# Recognition of a Pseudomonas DUF4440 protein by a helical minibinder

Target, a DUF4440 domain-containing protein from Pseudomonas: MDLSQTLLQLEQRLQSQDVRCDAEEIALLIADDFIEFGASGSTWTKADLVEHLPDQPFTKRTISEFAVKQLSEHTVLVTYHCHTATSSQRAPANSLRCSIWRKQDEQWQMVFHQGTFILQQ

Starting binder, 72 residues: SILESLRAAERNASPEDREDFRFMRRVFEKKEGDFSAEQKAAIASALDLNEKGRISSSELIDRLKPLFEIDV

Predicted starting complex, target first:
Amino acid sequence: MDLSQTLLQLEQRLQSQDVRCDAEEIALLIADDFIEFGASGSTWTKADLVEHLPDQPFTKRTISEFAVKQLSEHTVLVTYHCHTATSSQRAPANSLRCSIWRKQDEQWQMVFHQGTFILQQ
Amino acid sequence: SILESLRAAERNASPEDREDFRFMRRVFEKKEGDFSAEQKAAIASALDLNEKGRISSSELIDRLKPLFEIDV
Repeated sequence: MDLSQTLLQLEQRLQSQDVRCDAEEIALLIADDFIEFGASGSTWTKADLVEHLPDQPFTKRTISEFAVKQLSEHTVLVTYHCHTATSSQRAPANSLRCSIWRKQDEQWQMVFHQGTFILQQ
Repeated sequence: SILESLRAAERNASPEDREDFRFMRRVFEKKEGDFSAEQKAAIASALDLNEKGRISSSELIDRLKPLFEIDV
């Protein structure tokens, strides 16, 4: 399986309900030094993800325009468009996403994530 | 206080909305100090508007969720 397909599957696993409801599965995919810059200006750590992500109401997401850029032998930049299906009347969300993944001992973990809302006029 | 208002919103919410308010309350209980004064003012304002009937629970959730949700 090539690098792009491997990382796409990892992004999709982290977005899946099975993984997001399971703190141990989250912890396997997220690096200890992980940081997220949230679109609203909040900063989130691995500890925050492990504690709060399982309680965050699930919404289904669709990835498109998935791209990888290998920065080094063990470090990859990922970018994509994300459409979030809403469970409320008013919260459609399209966003641009970037992640940085780092491979160690044949295991990939996310070290950085940032989402940027695509605003509607 | 914001925490008291979040607890009240959670108690009064429809079953569908209660999960969202429970999540937001739990995040706020742990990370209140990480919110800026500006973010806290926006949270308090939206909660007050909802309590006064000026915005719906759906609109309240739409305004608050981005501040509380992890993007990944």

The structures and outcomes described here are all computed predictions, with no binding measurements behind them.

The binder's second helix lies across target Trp44 and the stretch from Asp48 to Pro57, where acidic side chains flank His52. Its fourth helix meets the target loops carrying Ser40, Gln89 and Arg90. A short tail follows, ending in a pocket lined by target Leu14, Leu49, Met110 and His113. Each round alters the working design, the best so far, and is judged against it.

## The terminal pocket

Round 1 changes binder valine 72 to threonine, with no appreciable predicted effect. Valine rests against the pocket lining while its backbone hydrogen-bonds to target Arg20, Glu36 and Arg61. Threonine, similar in shape, keeps these contacts and adds a hydrogen bond to Glu36. That bond may only repay the cost of taking a hydroxyl out of water. Valine stays.

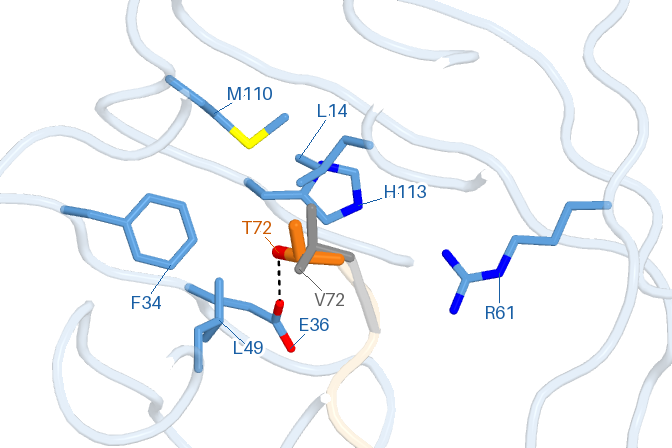
Binder valine 72 (gray) to threonine (orange), with target residues (blue) including Leu14, Glu36 and Met110. Throughout, dashed lines are the polar contacts of just the one model drawn; the text goes by what most predictions agree on, which may be fewer bonds.

Round 2 takes binder valine 72 to isoleucine, and the calculation is again indifferent. The same pocket contacts and backbone bonds form, although binder Asp71 no longer leans on target Glu36. The pocket appears to accept an extra carbon without rewarding it, and the working design is unchanged.

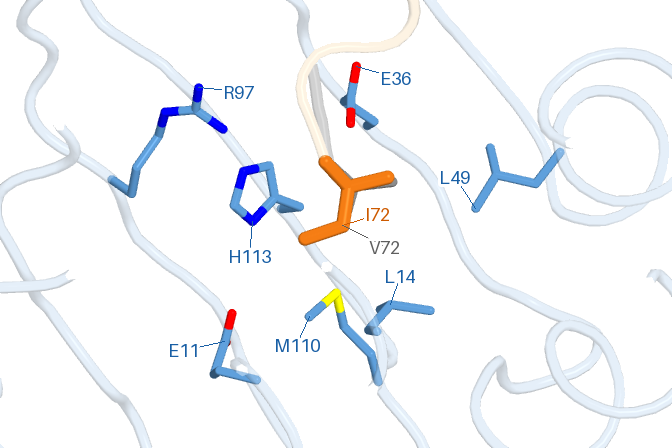
Binder valine 72 to isoleucine, among target Leu14, Leu49, Met110 and His113.

## The helical face over His52

Round 3 combines three binder replacements: aspartate 17 to alanine, phenylalanine 23 to tyrosine and serine 58 to proline. The result is a predicted gain, and all three are carried forward. On the second helix, Tyr23 preserves phenylalanine's contacts with target His52, Asp55, Gln56 and Pro57 and adds a hydrogen bond to Gln56. A ring tipped with a hydroxyl plausibly suits this partly polar surface.

Binder Ala17 grazes target Gln89, where aspartate had no stable partner, and Pro58 on the fourth helix gives up serine's hydrogen bond to that glutamine. Target Arg90 switches its salt bridge from binder Asp62 to Asp20. The gain cannot be assigned to any single replacement.

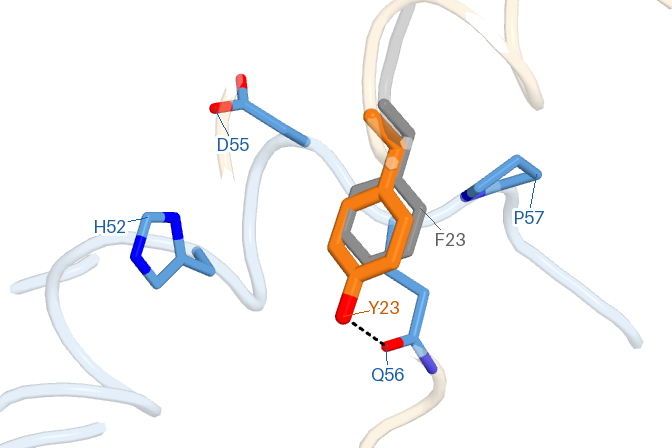
Binder phenylalanine 23 to tyrosine, beside target His52, Asp55, Gln56 and Pro57.

In round 4, binder lysine 30 to histidine is neither favored nor disfavored. Lysine lies against target His52; histidine also hydrogen-bonds to it and touches target Glu51, which gains a salt bridge with binder Arg26. Such polar contacts compete with water and may yield little overall. Lysine remains.

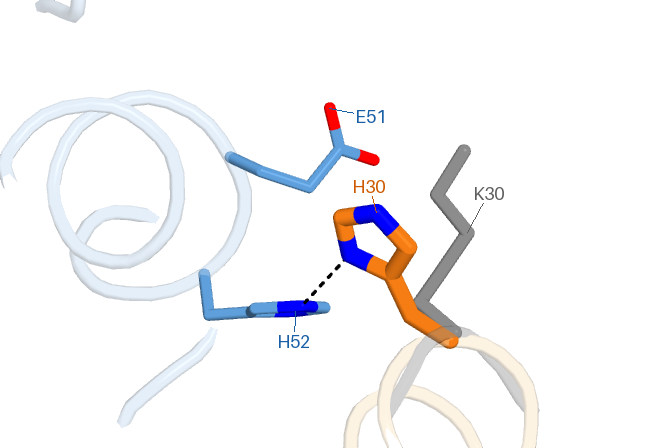
Binder lysine 30 to histidine, with target Glu51 and His52.

## The tail and the helices around it

Round 5 changes binder glutamate 69 to methionine, isoleucine 70 to lysine and valine 72 to glutamate. The calculation strongly disfavors the set, which is discarded. In the working design, Glu69 forms a salt bridge with target Arg90, Ile70 nestles against target Trp44, Leu49 and Leu53, and Val72 occupies the pocket. The variant cannot be placed reliably on the target, so its contacts are unknown. Putting charges into two hydrophobic sites is a likely cause, though removing Glu69 may contribute.

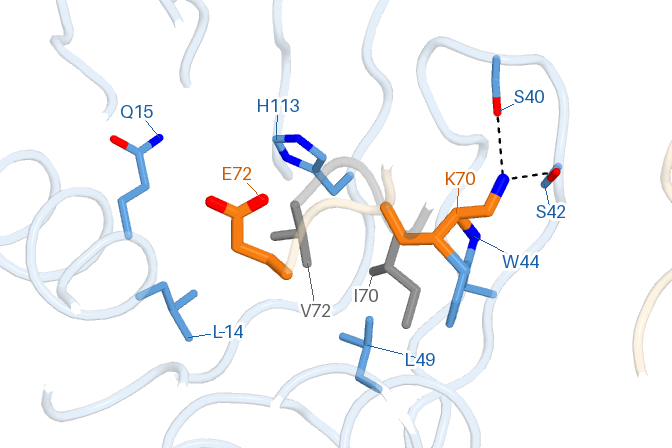
Binder valine 72 to glutamate and isoleucine 70 to lysine, with target Leu14, Trp44, Leu49 and His113.

Round 6, binder isoleucine 70 to threonine, gives a predicted loss and is dropped. Threonine retains contact with target Trp44 and the backbone bond to Gln56, and gains a hydrogen bond to Glu36, but it no longer reaches Leu49 or Leu53. Binder Tyr23 also parts from target His52. The new polar bond seems a poor exchange for covering the two leucines.

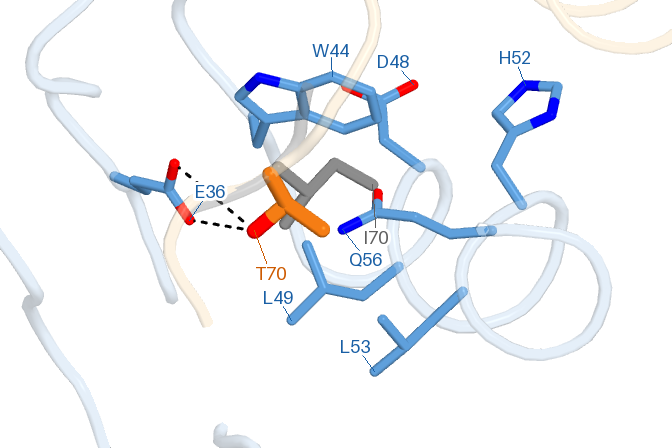
Binder isoleucine 70 to threonine, near target Glu36, Trp44, Leu49 and Leu53.

Round 7, binder leucine 67 to isoleucine, is favored by the calculation and enters the working design. This fourth-helix residue keeps its backbone hydrogen bond to target Ser42 but stops pressing on Ser40. Target Ser40 now forms a hydrogen bond with binder Gln39 and a backbone-to-backbone bond with binder Pro66, while binder Asp20 settles against target Pro57. Moving the side chain's branch point may let its neighbors fit the target loop more closely.

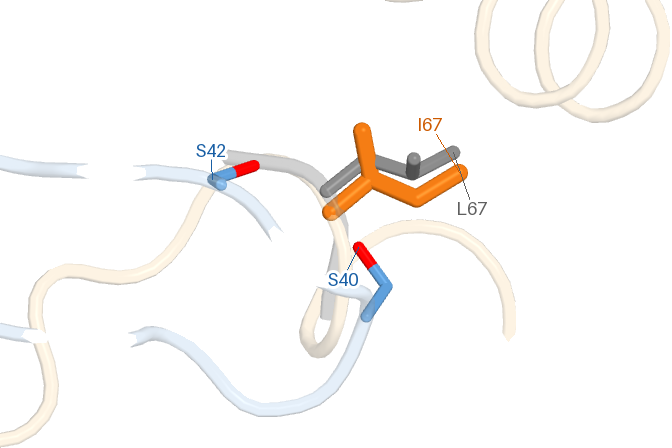
Binder leucine 67 to isoleucine, beside target Ser40 and Ser42.

Round 8 changes binder arginine 26 to asparagine, proline 58 back to serine and valine 72 to asparagine. A large predicted loss follows, and none is kept. Asn26 lacks arginine's salt bridge to target Asp55, while Ser58, like proline, only brushes target Gln89. Asn72 still meets target Met110 and His113 but loses Leu14, Leu49 and the backbone bonds to Arg20, Glu36 and Arg61. A poorly seated tail is a plausible explanation, although its effect cannot be separated from that of the missing salt bridge.

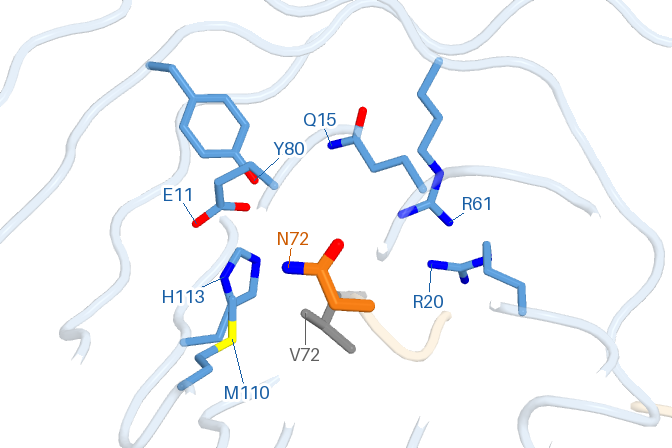
Binder valine 72 to asparagine, with target Arg20, Arg61, Met110 and His113.

In round 9, binder glutamate 16 to lysine, valine 27 to leucine and phenylalanine 68 to glycine are together disfavored by the calculation and set aside. Lys16 loses glutamate's contact with target Gln89, whereas Leu27 covers target Trp44 and His52 as valine does. Binder position 68 hardly meets Trp44 in either form, yet its neighbors lose hydrogen bonds: Pro66 its backbone-to-backbone link to target Ser40, and Ile67 its link to Ser42. Flexible glycine may loosen the end of the fourth helix, but it is not tested alone.

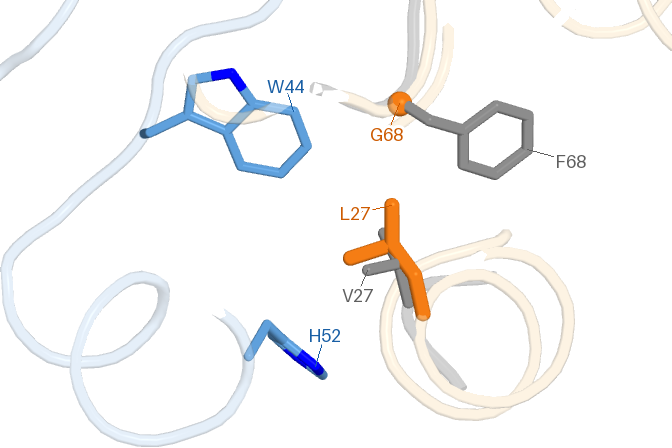
Binder valine 27 to leucine and phenylalanine 68 to glycine, with target Trp44 and His52.

## The charged borders

Round 10 takes binder aspartate 20 to tyrosine and leaves the prediction essentially level. Tyrosine holds the contact with target Pro57 but forfeits the salt bridge to Arg90. Binder Lys65 also ceases to crowd that like-charged arginine, which may offset the cost. Aspartate is retained.

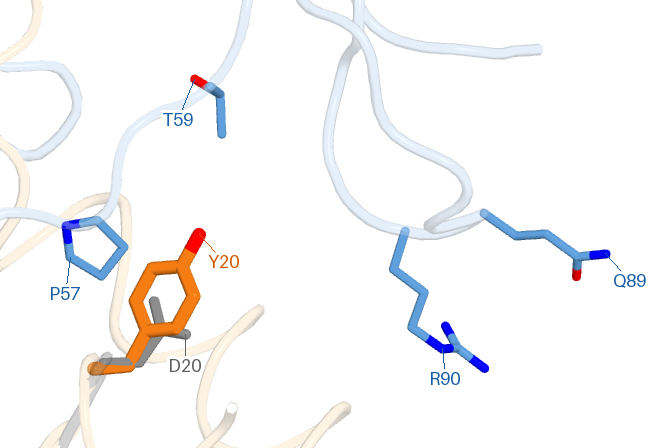
Binder aspartate 20 to tyrosine, near target Pro57, Gln89 and Arg90.

Binder aspartate 62 to asparagine, in round 11, is neutral in the calculation and is not adopted. The aspartate by now only skims target Arg90, and asparagine finds no lasting partner, so this fourth-helix charge appears dispensable.

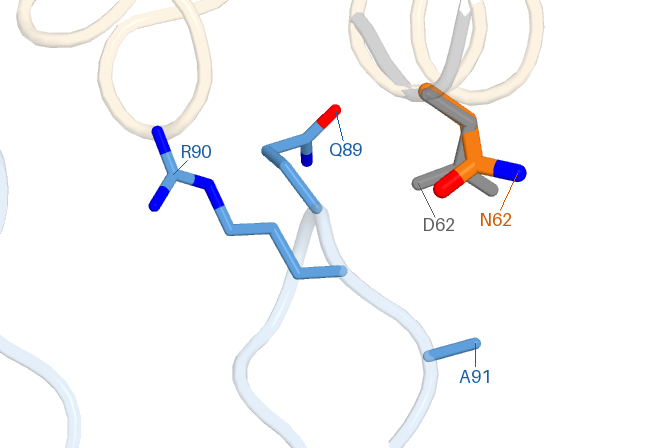
Binder aspartate 62 to asparagine, with target Gln89, Arg90 and Ala91.

Round 12 changes binder lysine 30 to arginine, for neither a predicted gain nor a loss. In the current setting, both form a salt bridge with target Glu51 and lie against His52. Arginine's added packing against Glu51 seems to matter little, and lysine stays.

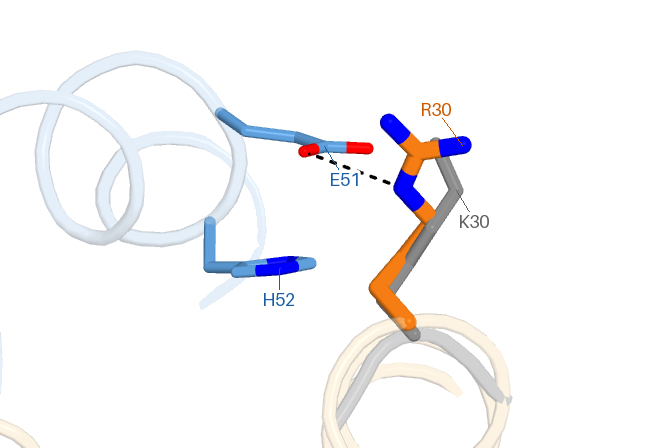
Binder lysine 30 to arginine, beside target Glu51 and His52.

Round 13 changes binder lysine 31 to tyrosine, and the predicted loss is large. Lysine lies along target Trp44 and pairs its charge with Asp48. Tyrosine gives up both the tryptophan contact and the salt bridge, hydrogen-bonding instead to target Asp48 and His52. The binder shifts on the target, and its Glu16, Asp20 and Arg26 lose packing contacts further along the second helix. Lysine, which is kept, probably helps position that helix through its slender hydrocarbon stem and charged tip.

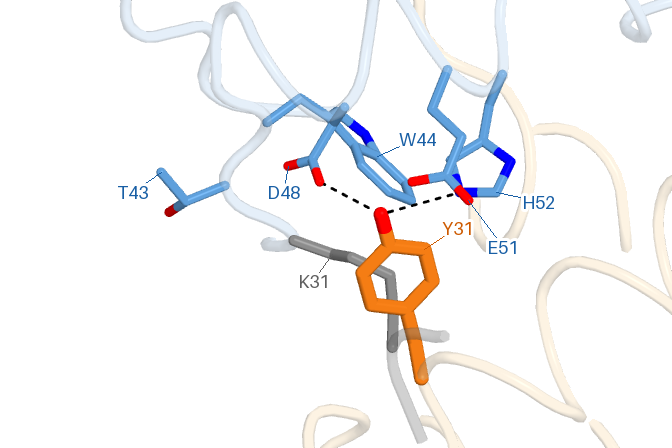
Binder lysine 31 to tyrosine, among target Trp44, Asp48 and His52.

With binder glutamate 16 to aspartate in round 14, the prediction scarcely moves. The shorter acid still contacts target Gln89 and adds Ser88, suggesting that this loop accommodates either length. The working design keeps glutamate.

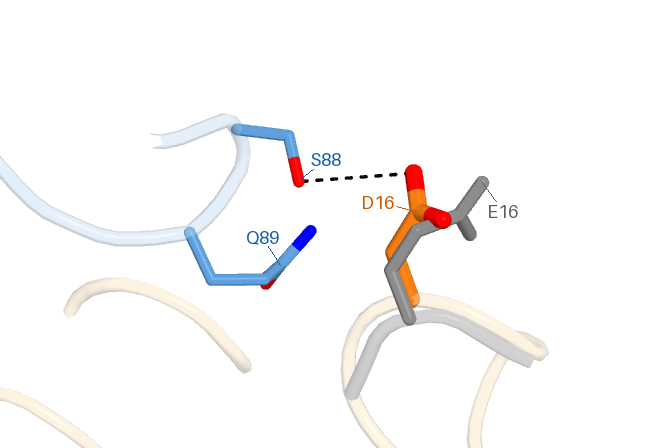
Binder glutamate 16 to aspartate, beside target Ser88 and Gln89.

## The surface around Glu36 and Trp44

Round 15, binder aspartate 71 to glutamine, makes no clear predicted difference. The replacement removes a negative charge near target Glu36 and trades contact with Phe117 for packing and a hydrogen bond at Gly115. The residue's backbone bonds to target Glu36, Arg61 and Arg97 persist, and they may matter more than its side chain. Aspartate remains.

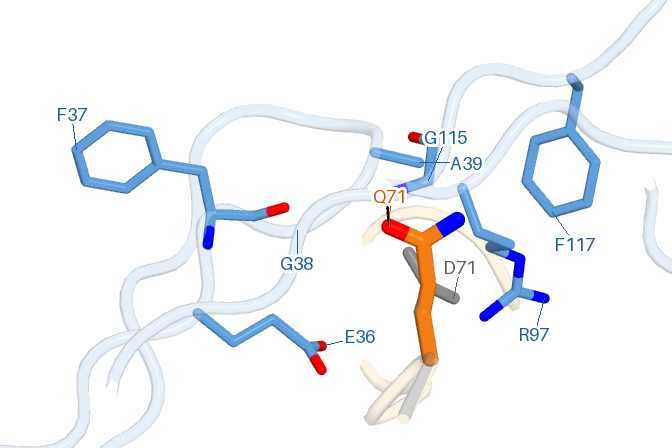
Binder aspartate 71 to glutamine, with target Glu36, Arg97, Gly115 and Phe117.

Round 16 combines binder glutamate 19 to histidine, glutamine 39 to phenylalanine and isoleucine 70 to phenylalanine. The combination is strongly disfavored by the calculation and is not carried forward. His19 stays on target Pro57 and adds a bond to the backbone of Asp55. On the third helix, Phe39 covers target Ser40, Gly41 and Ser42 but cannot make glutamine's hydrogen bonds to the serines. Phe70 keeps isoleucine's partners and extends to target Asp48 and His52, while binder Val27 loses target Trp44. Lost hydrogen bonds or crowding by the larger ring could each be responsible.

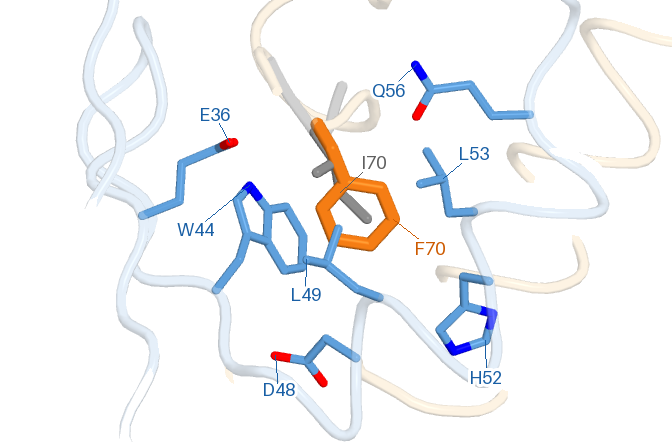
Binder isoleucine 70 to phenylalanine, among target Trp44, Asp48, Leu49, His52 and Leu53.

## The interface as a whole

The best design is the one reached in round 7, a large predicted gain over the start. It carries aspartate 17 to alanine, phenylalanine 23 to tyrosine, serine 58 to proline and leucine 67 to isoleucine.

Final binder: SILESLRAAERNASPEAREDFRYMRRVFEKKEGDFSAEQKAAIASALDLNEKGRISSPELIDRLKPIFEIDV

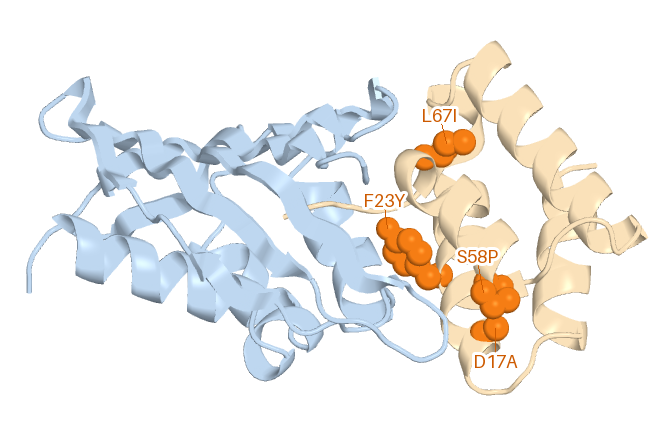
The final complex, with the target pale blue, the binder pale orange and the side chains that differ from the start as orange spheres.

The predictions favor a binder tail whose backbone bonds to target Arg20, Glu36, Arg61 and Arg97 while branched side chains cover the hydrophobic surfaces nearby. Isoleucine suits binder position 70, and valine, isoleucine or threonine serves at 72. At the target's Ser40 loop, they favor binder Ile67, accompanied by hydrogen bonds from Gln39 and the Pro66 backbone. Along the second helix, they favor Lys31 against target Trp44 and Asp48, and Tyr23 as part of a set with Ala17 and Pro58. Binder positions 16, 20, 30, 62 and 71 tolerate the single replacements tried.

The predictions argue most directly against tyrosine at binder position 31 and threonine at 70. On the evidence of combined replacements only, they also discourage charges at 70 and 72, asparagine at 26 and 72, glycine at 68, and phenylalanine at 39 and 70.